Researcher: The surface this nanobody covers is a largely hydrophobic stretch of helix, strand and loop on a bacterial metallo-beta-lactamase domain-containing protein.

The target sequence is: MVEWSKAFGNIPIYIHEKDRDWVTRRDNSITFWQGKTHQLNRELTLINCGGHFAGGTVLHWGNGAEGKGILLSGDIIQVVADCRYVSFMYSYPNLIPMSAEQVDRIVEAVEPFAFDCIYSAFTHREVTQDAKEALHRSATRYKQAIEGEWSPAISPNSNH

The starting nanobody is: QVQLQESGGGLVQAGGSLRLSCTASGRISINSIMGWFRQAPGKDREFVAAILLRSGSTDNAGSVKGRFTISRDNAKNTVYLQMNSLKPEDTAVYYCAALNVNLGGGLTLSDYWGQGTQVTVSS

Folding the sequences together gives this model.
């Protein structure tokens, strides 16, 4: 078993290589990584999902949720207020949505990993079971909405 | 910027119990994973237990499963390791560790380590 201490002992801040040009703080605590995934140890994997920054990253903890897996998604995959769906935003300050292609990229990036929970950036914004199914139905709803094809009358739960 | 302070180590007889505490000072994210590692003389540091502060989800090394329990008190920024049925082979310096996970605006990870507390289990 790769131990936490070997993966994290004096390990600097991890930043994806695609975001190198955004790094303003220069010190030896920053480690750049590249590729679609980077395994920190047997249990923790960084996943490049892209987004506003090309190196947008989520964290997968495979043993989390009693071995069913946990995704720590930050702003890349946001849990909405009802905690049954997630959503996506390219720029939160400017209220710019993601494209369908960007949403598909996020879903494809995390698909190989097992997870039952998604913890997004804010407390009380968690999907605590069946999170992969929630991601898939949310991506479908989101893409329909940005294409002008989604209607509340079609979704029996959207009129709560 | 985050500092970890262990306490609760000491000398205990085999079969006894001990509770370690680790308090984080500074800003630690609720999304952090905190845990315990141990190092016996002449051996590599090995994983003992970890907990996700946000949910309380835990992971334990097989060698301590059923005997050690990790828990947290988020109001006090403290994690605990309850060690029961102690054996002489549990003798080690126990280190608290935190993987600070910041999810706002993008993911960043930072690790922090305590100075260690000695646990000695006599036969």
């Amino acid at each position: 078993m790769v131990e936490w201490s070997k993966a994290f002992g004096n390990i600097p801040i991890y930043i994806h290589e695609k975001d190198r040009d955004w790094v303003t703080r220069r010190d030896n605590s920053i480690t750049f990584w590249q590729g679609k995934t980077h395994q920190l140890n047997r249990e923790l994997t960084l996943i490049n999902c892209g987004g506003h920054f090309a190196g947008g990253t989520v964290l997968h903890w495979g043993n989390g949720a009693e071995g069913k897996g946990i995704l720590l998604s930050g702003d890349i995959i946001q849990v909405v207020a009802d905690c049954r769906y997630v959503s996506f935003m390219y720029s939160y300050p400017n209220l710019i949505p993601m494209s369908a292609e960007q949403v598909d990229r996020i879903v494809e990036a995390v698909e190989p990993f097992a997870f039952d929970c998604i913890y997004s950036a804010f407390t009380h914004r968690e999907v605590t079971q069946d999170a992969k199914e929630a991601l898939h139905r949310s991506a479908t709803r989101y893409k329909q909405a940005i294409e002008g094809e989604w209607s509340p009358a079609i979704s029996p739960n959207s009129n709560h | 910027q985050v500092q970890l302070q262990e306490s609760g180590g000491g000398l205990v007889q085999a079969g006894g119990s001990l509770r370690l505490s680790c308090t984080a000072s500074g800003r630690i994210s609720i999304n952090s994973i905190m845990g315990w590692f141990r190092q016996a003389p002449g051996k590599d540091r090995e994983f003992v237990a970890a907990i996700l502060l946000r949910s309380g989800s835990t992971d334990n090394a097989g060698s301590v499963k059923g005997r050690f329990t990790i828990s947290r008190d988020n109001a006090k920024n403290t994690v605990y390791l309850q060690m029961n049925s102690l054996k002489p082979e549990d003798t080690a310096v126990y280190y608290c560790a935190a993987l600070n996970v910041n999810l706002g605006g993008g993911l960043t990870l930072s690790d922090y380590w305590g100075q260690g507390t000695q646990v000695t289990v006599s036969s």

Modeller: Residues are numbered sequentially along each chain, not by an antibody scheme. Every structure and outcome here comes from computation, not from measurement.

Researcher: The binder's T108, in CDR3, rests on the target's I13. What does T108R do?

Modeller: It is predicted to strengthen binding and is carried forward. R108 only grazes I13, while the binder's D111 gains contact with the target's P12. The benefit may be indirect, since arginine forms no evident charge pair.

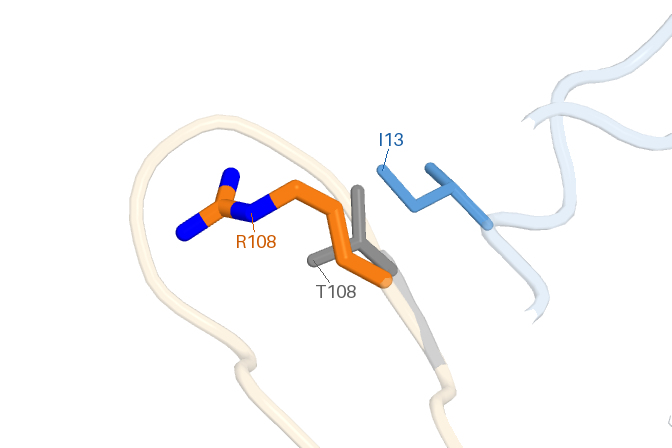
T108R beside the target's I13, with the old side chain gray, the new one orange and target residues blue. These views use one predicted model apiece and draw its polar contacts as dashes; the description keeps to bonds found in a majority of the models.

Researcher: What about I33M+A50I+G105W? I33 in CDR1 lies against the target's W4 and W61, A50 in CDR2 skims W61, and the backbone of G105 in CDR3 hydrogen-bonds to the target's D75.

Modeller: Computed binding goes up, and all three stay. M33 meets the target's L44 and W61, I50 reaches both tryptophans, and W105 lies on the target's F53. Larger nonpolar side chains probably cover this aromatic surface better, though no single change can take the credit.

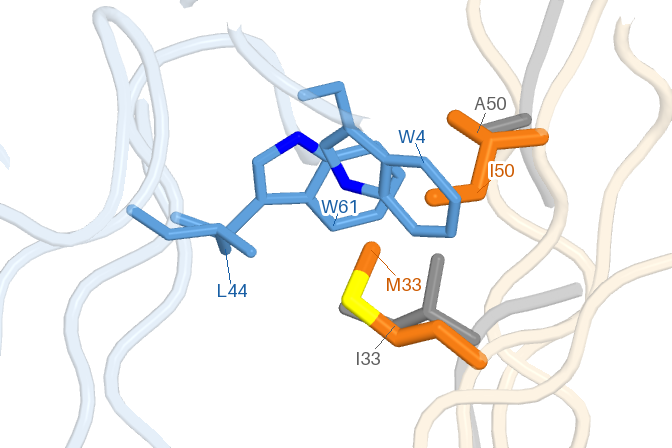
I33M+A50I with the target's W4, L44 and W61.

Researcher: And I50L+S57T+S110A? I50 contacts the target's W4 and W61, S57 touches W61 and hydrogen-bonds to the target's A65 backbone, and S110 sits on the target's P12.

Modeller: Predicted binding falls sharply. The complex has no reliable placement, so there are no new contacts to interpret and the cause is uncertain.

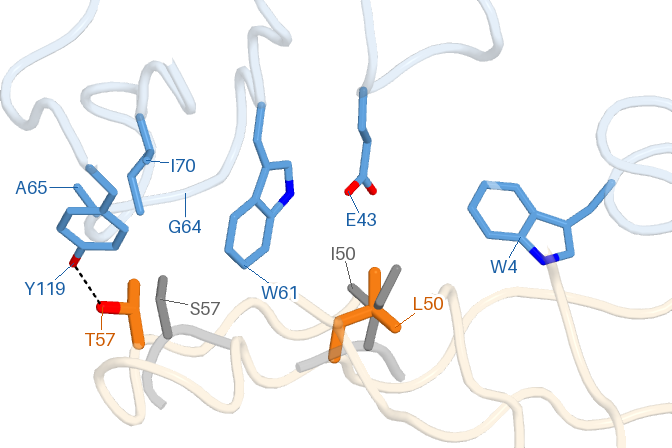
S57T+I50L near the target's W4, W61 and A65.

Researcher: How does I30V+L103I+L107I fare? I30 brushes the target's T123. In CDR3, L103 covers the target's L72 and G74, and L107 the target's T57 and L59.

Modeller: It is predicted to weaken binding greatly. V30 settles on T123, I103 keeps its partners, and I107 gains a backbone hydrogen bond with the target's Y14. However, the binder's L52 loses L72 and its V101 loses L59. Isoleucine branches closer to the backbone than leucine, which may disturb neighboring packing.

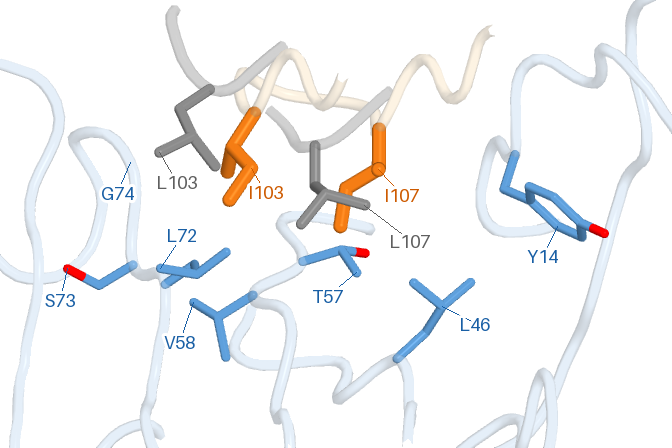
L107I+L103I with the target's Y14, T57, L72 and G74.

Researcher: Take N31F+G104K+W105F. N31 is marginally near the target's L72, S120 and A121, G104 skims the target's D75, and W105 rests on the target's F53.

Modeller: Computed binding drops steeply and the binder shifts. F105 spreads over the target's I15, D19, W22, V23 and F53, but F31 finds no stable partner and K104 hardly engages. The binder's L52 and R54 both lose contacts, so the shift may cost more than F105 adds.

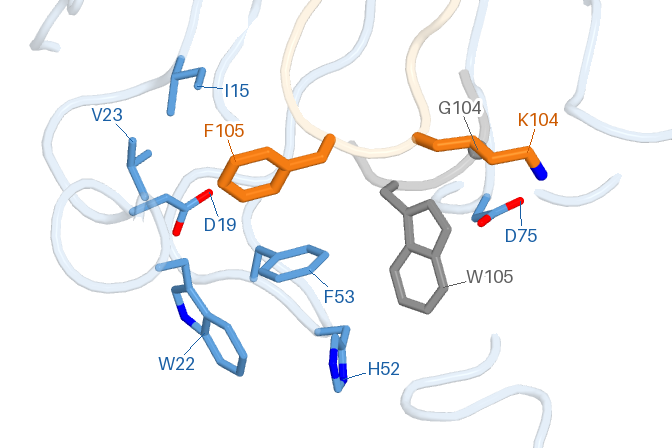
W105F+G104K with the target's I15, W22, F53 and D75.

Researcher: What of R54L alone? R54 in CDR2 lies against the target's Y119, forms a salt bridge with its E126, and hydrogen-bonds to the backbone of its S120, F122 and R125.

Modeller: The predicted loss of binding is large. L54 touches Y119 and the target's T123, but has neither charge nor side-chain hydrogen-bond donors. Arginine's guanidinium group probably anchors this loop by satisfying several oxygens at once.

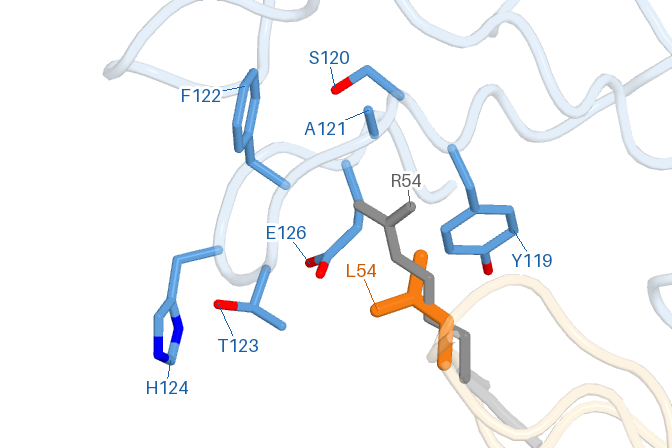
R54L with the target's Y119, S120, F122 and E126.

Researcher: And S55G+G106P+D111A? S55 touches the target's Y119, G106 has no consistent partner, and D111 lies on the target's F8.

Modeller: Together they are predicted to strengthen binding, giving the best design so far. G55 mostly leaves Y119, A111 stays on F8, and P106 meets the target's I13 and I15. The binder's W105 adds the target's W22 and a hydrogen bond to its D19. Proline may steady CDR3, and alanine may suit an aromatic neighbor better than a carboxylate does.

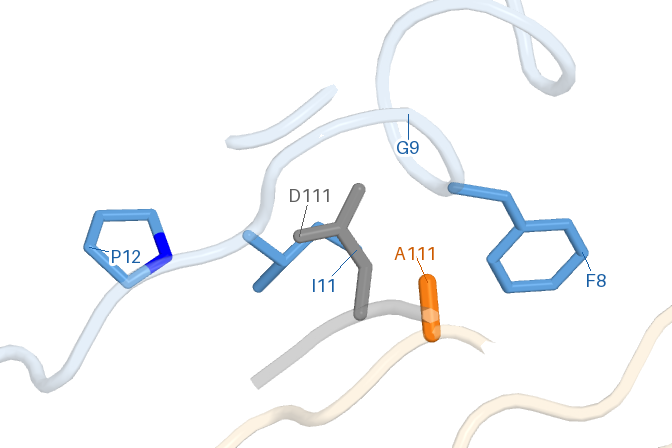
D111A with the target's F8, I11 and P12.

Researcher: What happens with A97V+L99R+L107G? A97 and L99 both contact the target's F8. L107 now lies on the target's Y14, L46 and T57, with a backbone hydrogen bond to Y14.

Modeller: Computed binding goes far down. V97 and R99 both leave F8, G107 makes only glancing contacts, and the binder's W105 loses its packing on the target's D19 and W22. Giving up hydrophobic contact at two sites probably loosens CDR3.

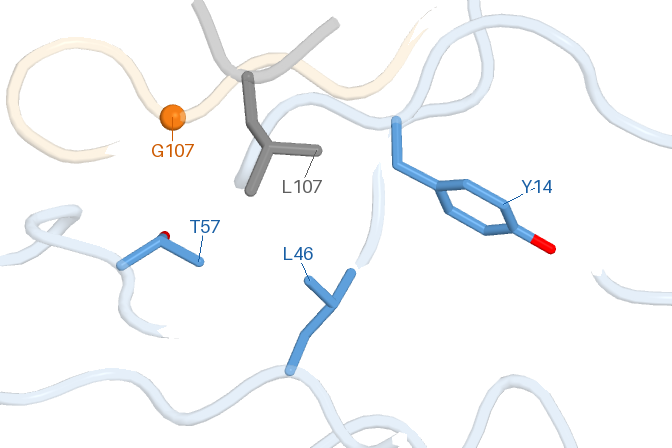
L107G with the target's Y14, L46 and T57.

Researcher: L103 still covers the target's L72 and G74. What does L103A do?

Modeller: It is predicted to weaken binding. A103 scarcely reaches either residue, although the binder's V101 picks up L72 and its G104 gains a backbone hydrogen bond with the target's T57. A methyl group seems too small to fill the space.

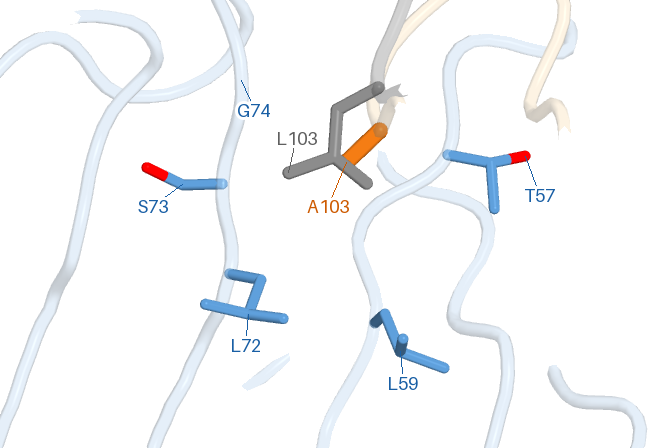
L103A with the target's T57, L72 and G74.

Researcher: How about V101I+W105G+R108S? V101 touches the target's L59, R108 its I13, and W105 spans its I15, D19, W22 and F53.

Modeller: Computed binding is about the same, so the best design so far stands. I101 keeps L59, while G105 and S108 make little contact. The binder's P106 moves onto F53, and its L109 and S110 gain backbone hydrogen bonds with the target's I13 and P12. These may offset the missing tryptophan.

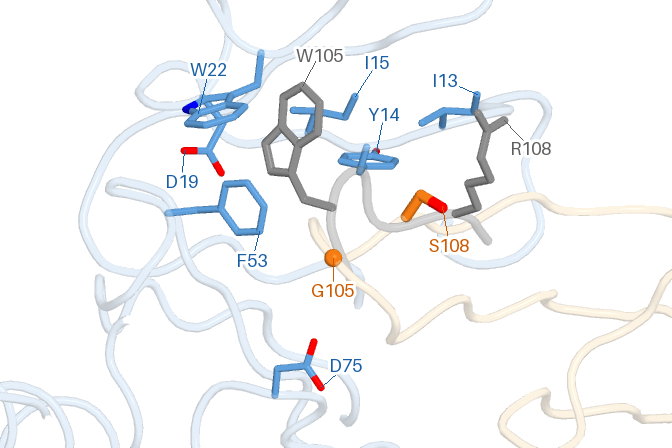
W105G+R108S with the target's I13, D19, W22 and F53.

Researcher: Consider R54K+S57T+L99M. R54 holds the target's loop from Y119 to E126, S57 contacts the target's W61 and A65, and L99 its F8.

Modeller: Binding is predicted to be much weaker. M99 keeps F8, but T57 lacks the hydrogen bond to A65. K54 still bonds to the backbone of the target's S120 and F122, yet loses the R125 bond and the E126 salt bridge. Positive charge alone may not replace arginine's geometry, though the other changes could contribute.

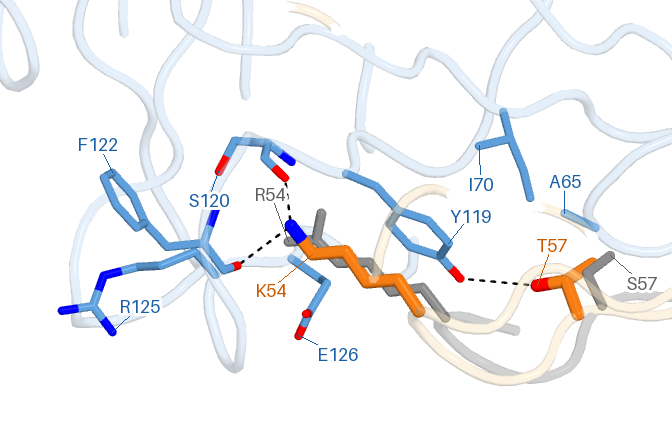
R54K+S57T with the target's A65, S120, F122, R125 and E126.

Researcher: I50 now sits against the target's W4, F8 and W61. What about I50R?

Modeller: Computed binding goes down, with a shift in the binder's position. R50 forms a salt bridge with the target's E43 and keeps W61, but leaves W4 and F8. The charge pair apparently does not repay the lost aromatic contacts.

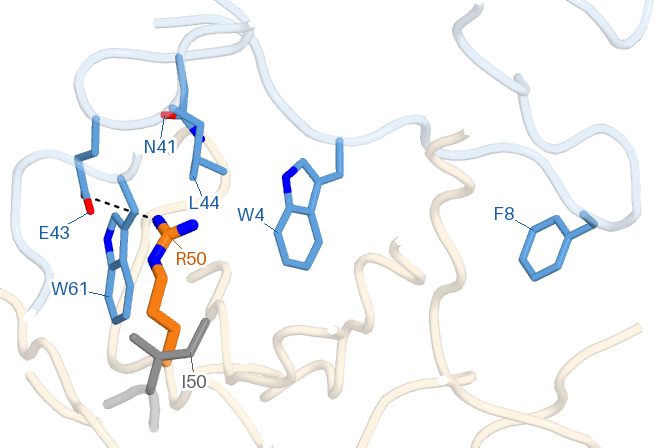
I50R with the target's W4, F8, E43 and W61.

Researcher: And N31S+I50L+L107K? N31 skims the target's L72, I50 contacts its W4, F8 and W61, and L107 its Y14, L46 and T57.

Modeller: This design is predicted to weaken binding substantially. S31 remains peripheral and L50 loses F8. K107 leaves Y14 and L46 for a salt bridge with the target's D75, and the binder's W105 and P106 lose contacts too. Trading nonpolar packing for a charge pair may again be costly.

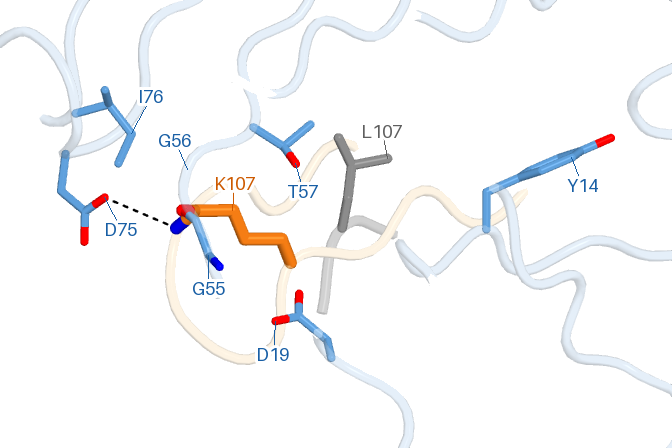
L107K with the target's Y14, T57, D75 and I76.

Researcher: What does T58S+R108E+L109I give? The binder's T58 grazes the target's W61, R108 touches the target's I13, and L109 its I11, Y14 and L40.

Modeller: Predicted binding is essentially unchanged, and the changes are not kept. S58 and E108 hardly engage, while I109 keeps Y14 and adds a backbone hydrogen bond with the target's P12. Tolerance of the reversal suggests that positive charge at 108 is not essential.

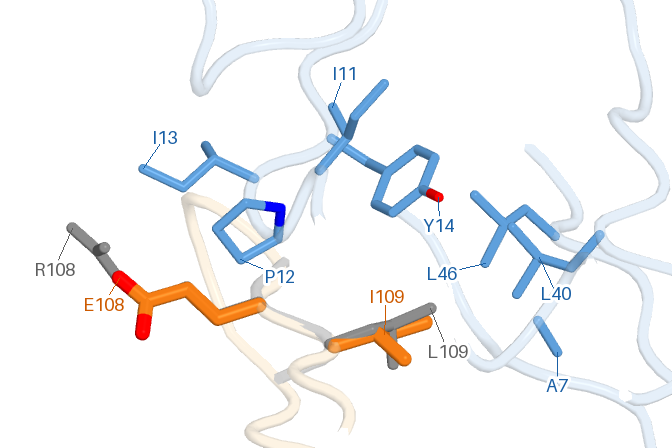
L109I+R108E with the target's P12, I13, Y14 and L40.

Researcher: What about L103W, where leucine lies on the target's L72 and G74?

Modeller: Computed binding declines. W103 adds the target's V58, S73 and A121, but the binder's L107 loses the target's L46. The bulky ring may displace the neighboring part of CDR3. With alanine also predicted to be weaker, this site seems to want an intermediate size.

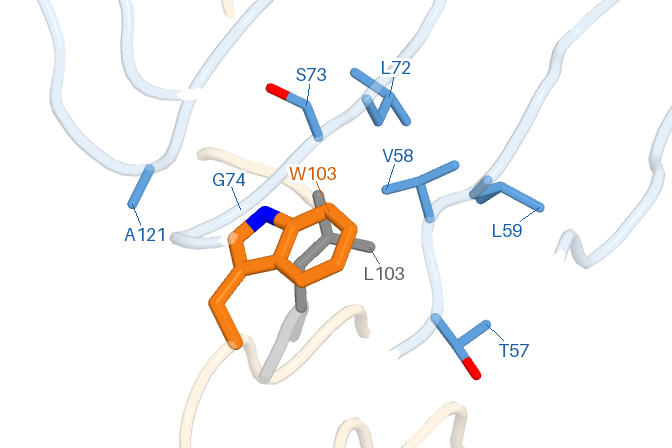
L103W with the target's V58, L72, G74 and A121.

Researcher: Take L52M+S57F+L99W. L52 nestles among the target's W61, I70, L72 and Y119, S57 contacts its W61 and A65, and L99 its F8.

Modeller: The prediction is for far weaker binding, without a trustworthy arrangement of the complex. Two new aromatic rings could crowd the interface, but no contacts are available to support that.

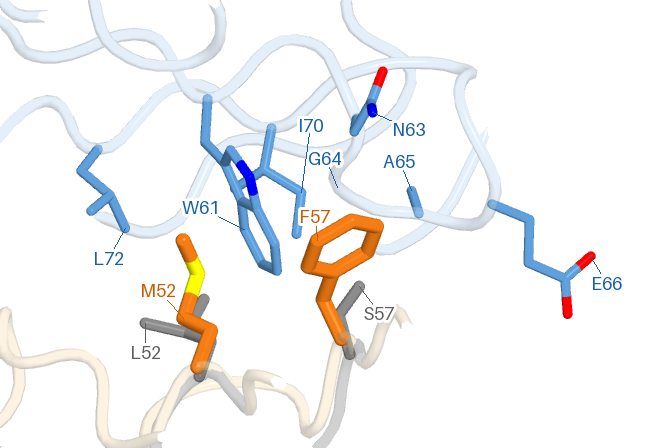
S57F+L52M laid onto the earlier design's pose, near the target's W61, A65, I70 and L72.

Researcher: And S57G+L99E+L103P? S57 hydrogen-bonds to the target's A65, L99 touches its F8, and L103 its L72 and G74.

Modeller: Computed binding goes down heavily. G57 loses the hydrogen bond, E99 puts a charge against the target's W4 and F8, and P103 stays on L72 and G74. The binder's I50 and L52 lose the target's W61 and I70, respectively. A looser CDR2 and a carboxylate among aromatics are both plausible costs.

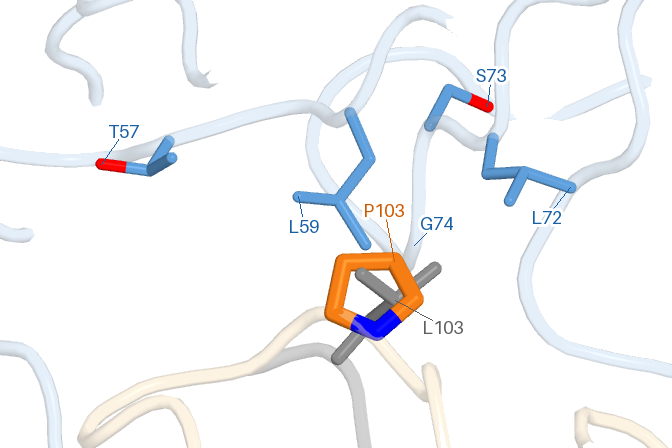
L103P with the target's L59, L72, S73 and G74.

Researcher: How does L52R+S57N+L103Y fare? L52 contacts the target's W61, I70, L72 and Y119, S57 its W61 and A65, and L103 its L72 and G74.

Modeller: It is predicted to weaken binding severely, and no dependable binding geometry emerges. Arginine in a hydrophobic hollow is one possible reason, but the changes cannot be separated.

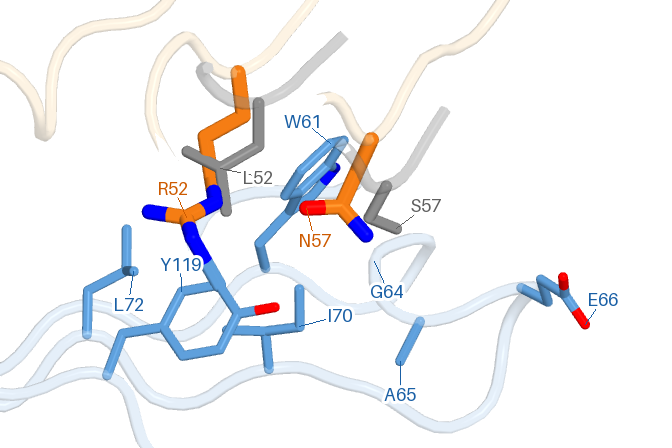
L52R+S57N near the target's W61, A65, I70, L72 and Y119.

Researcher: Which design is best overall?

Modeller: The one carrying I33M+A50I+S55G+G105W+G106P+T108R+D111A. Its interface is modelled with confidence, and its predicted binding is far stronger than the start's.

Its sequence is: QVQLQESGGGLVQAGGSLRLSCTASGRISINSMMGWFRQAPGKDREFVAIILLRGGSTDNAGSVKGRFTISRDNAKNTVYLQMNSLKPEDTAVYYCAALNVNLGWPLRLSAYWGQGTQVTVSS

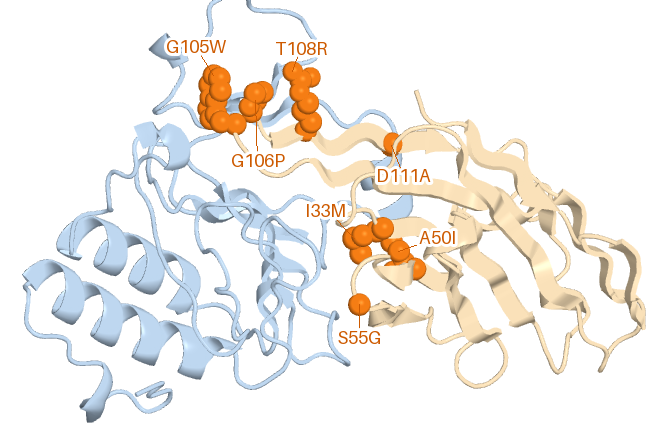
The final complex, with the target pale blue, the binder pale orange and side chains that differ from the start as orange spheres.

Researcher: What does this target want from a binder?

Modeller: The predictions favor a polar anchor beside a broad hydrophobic surface. Single changes support arginine at binder position 54 for the target's E126 and nearby backbone, nonpolar isoleucine at 50 for its W4, F8 and W61, and medium-sized leucine at 103 for its L72 and G74.

Combined changes suggest, less firmly, keeping leucines at binder positions 52, 99 and 107, and a small hydrogen-bonding serine at 57. W105 and P106 extend the interface, though W105 appears replaceable alongside other changes, and 108 seems tolerant. The predictions argue against resizing 103, stripping the anchor's hydrogen bonds, or exchanging hydrophobic packing for a new salt bridge.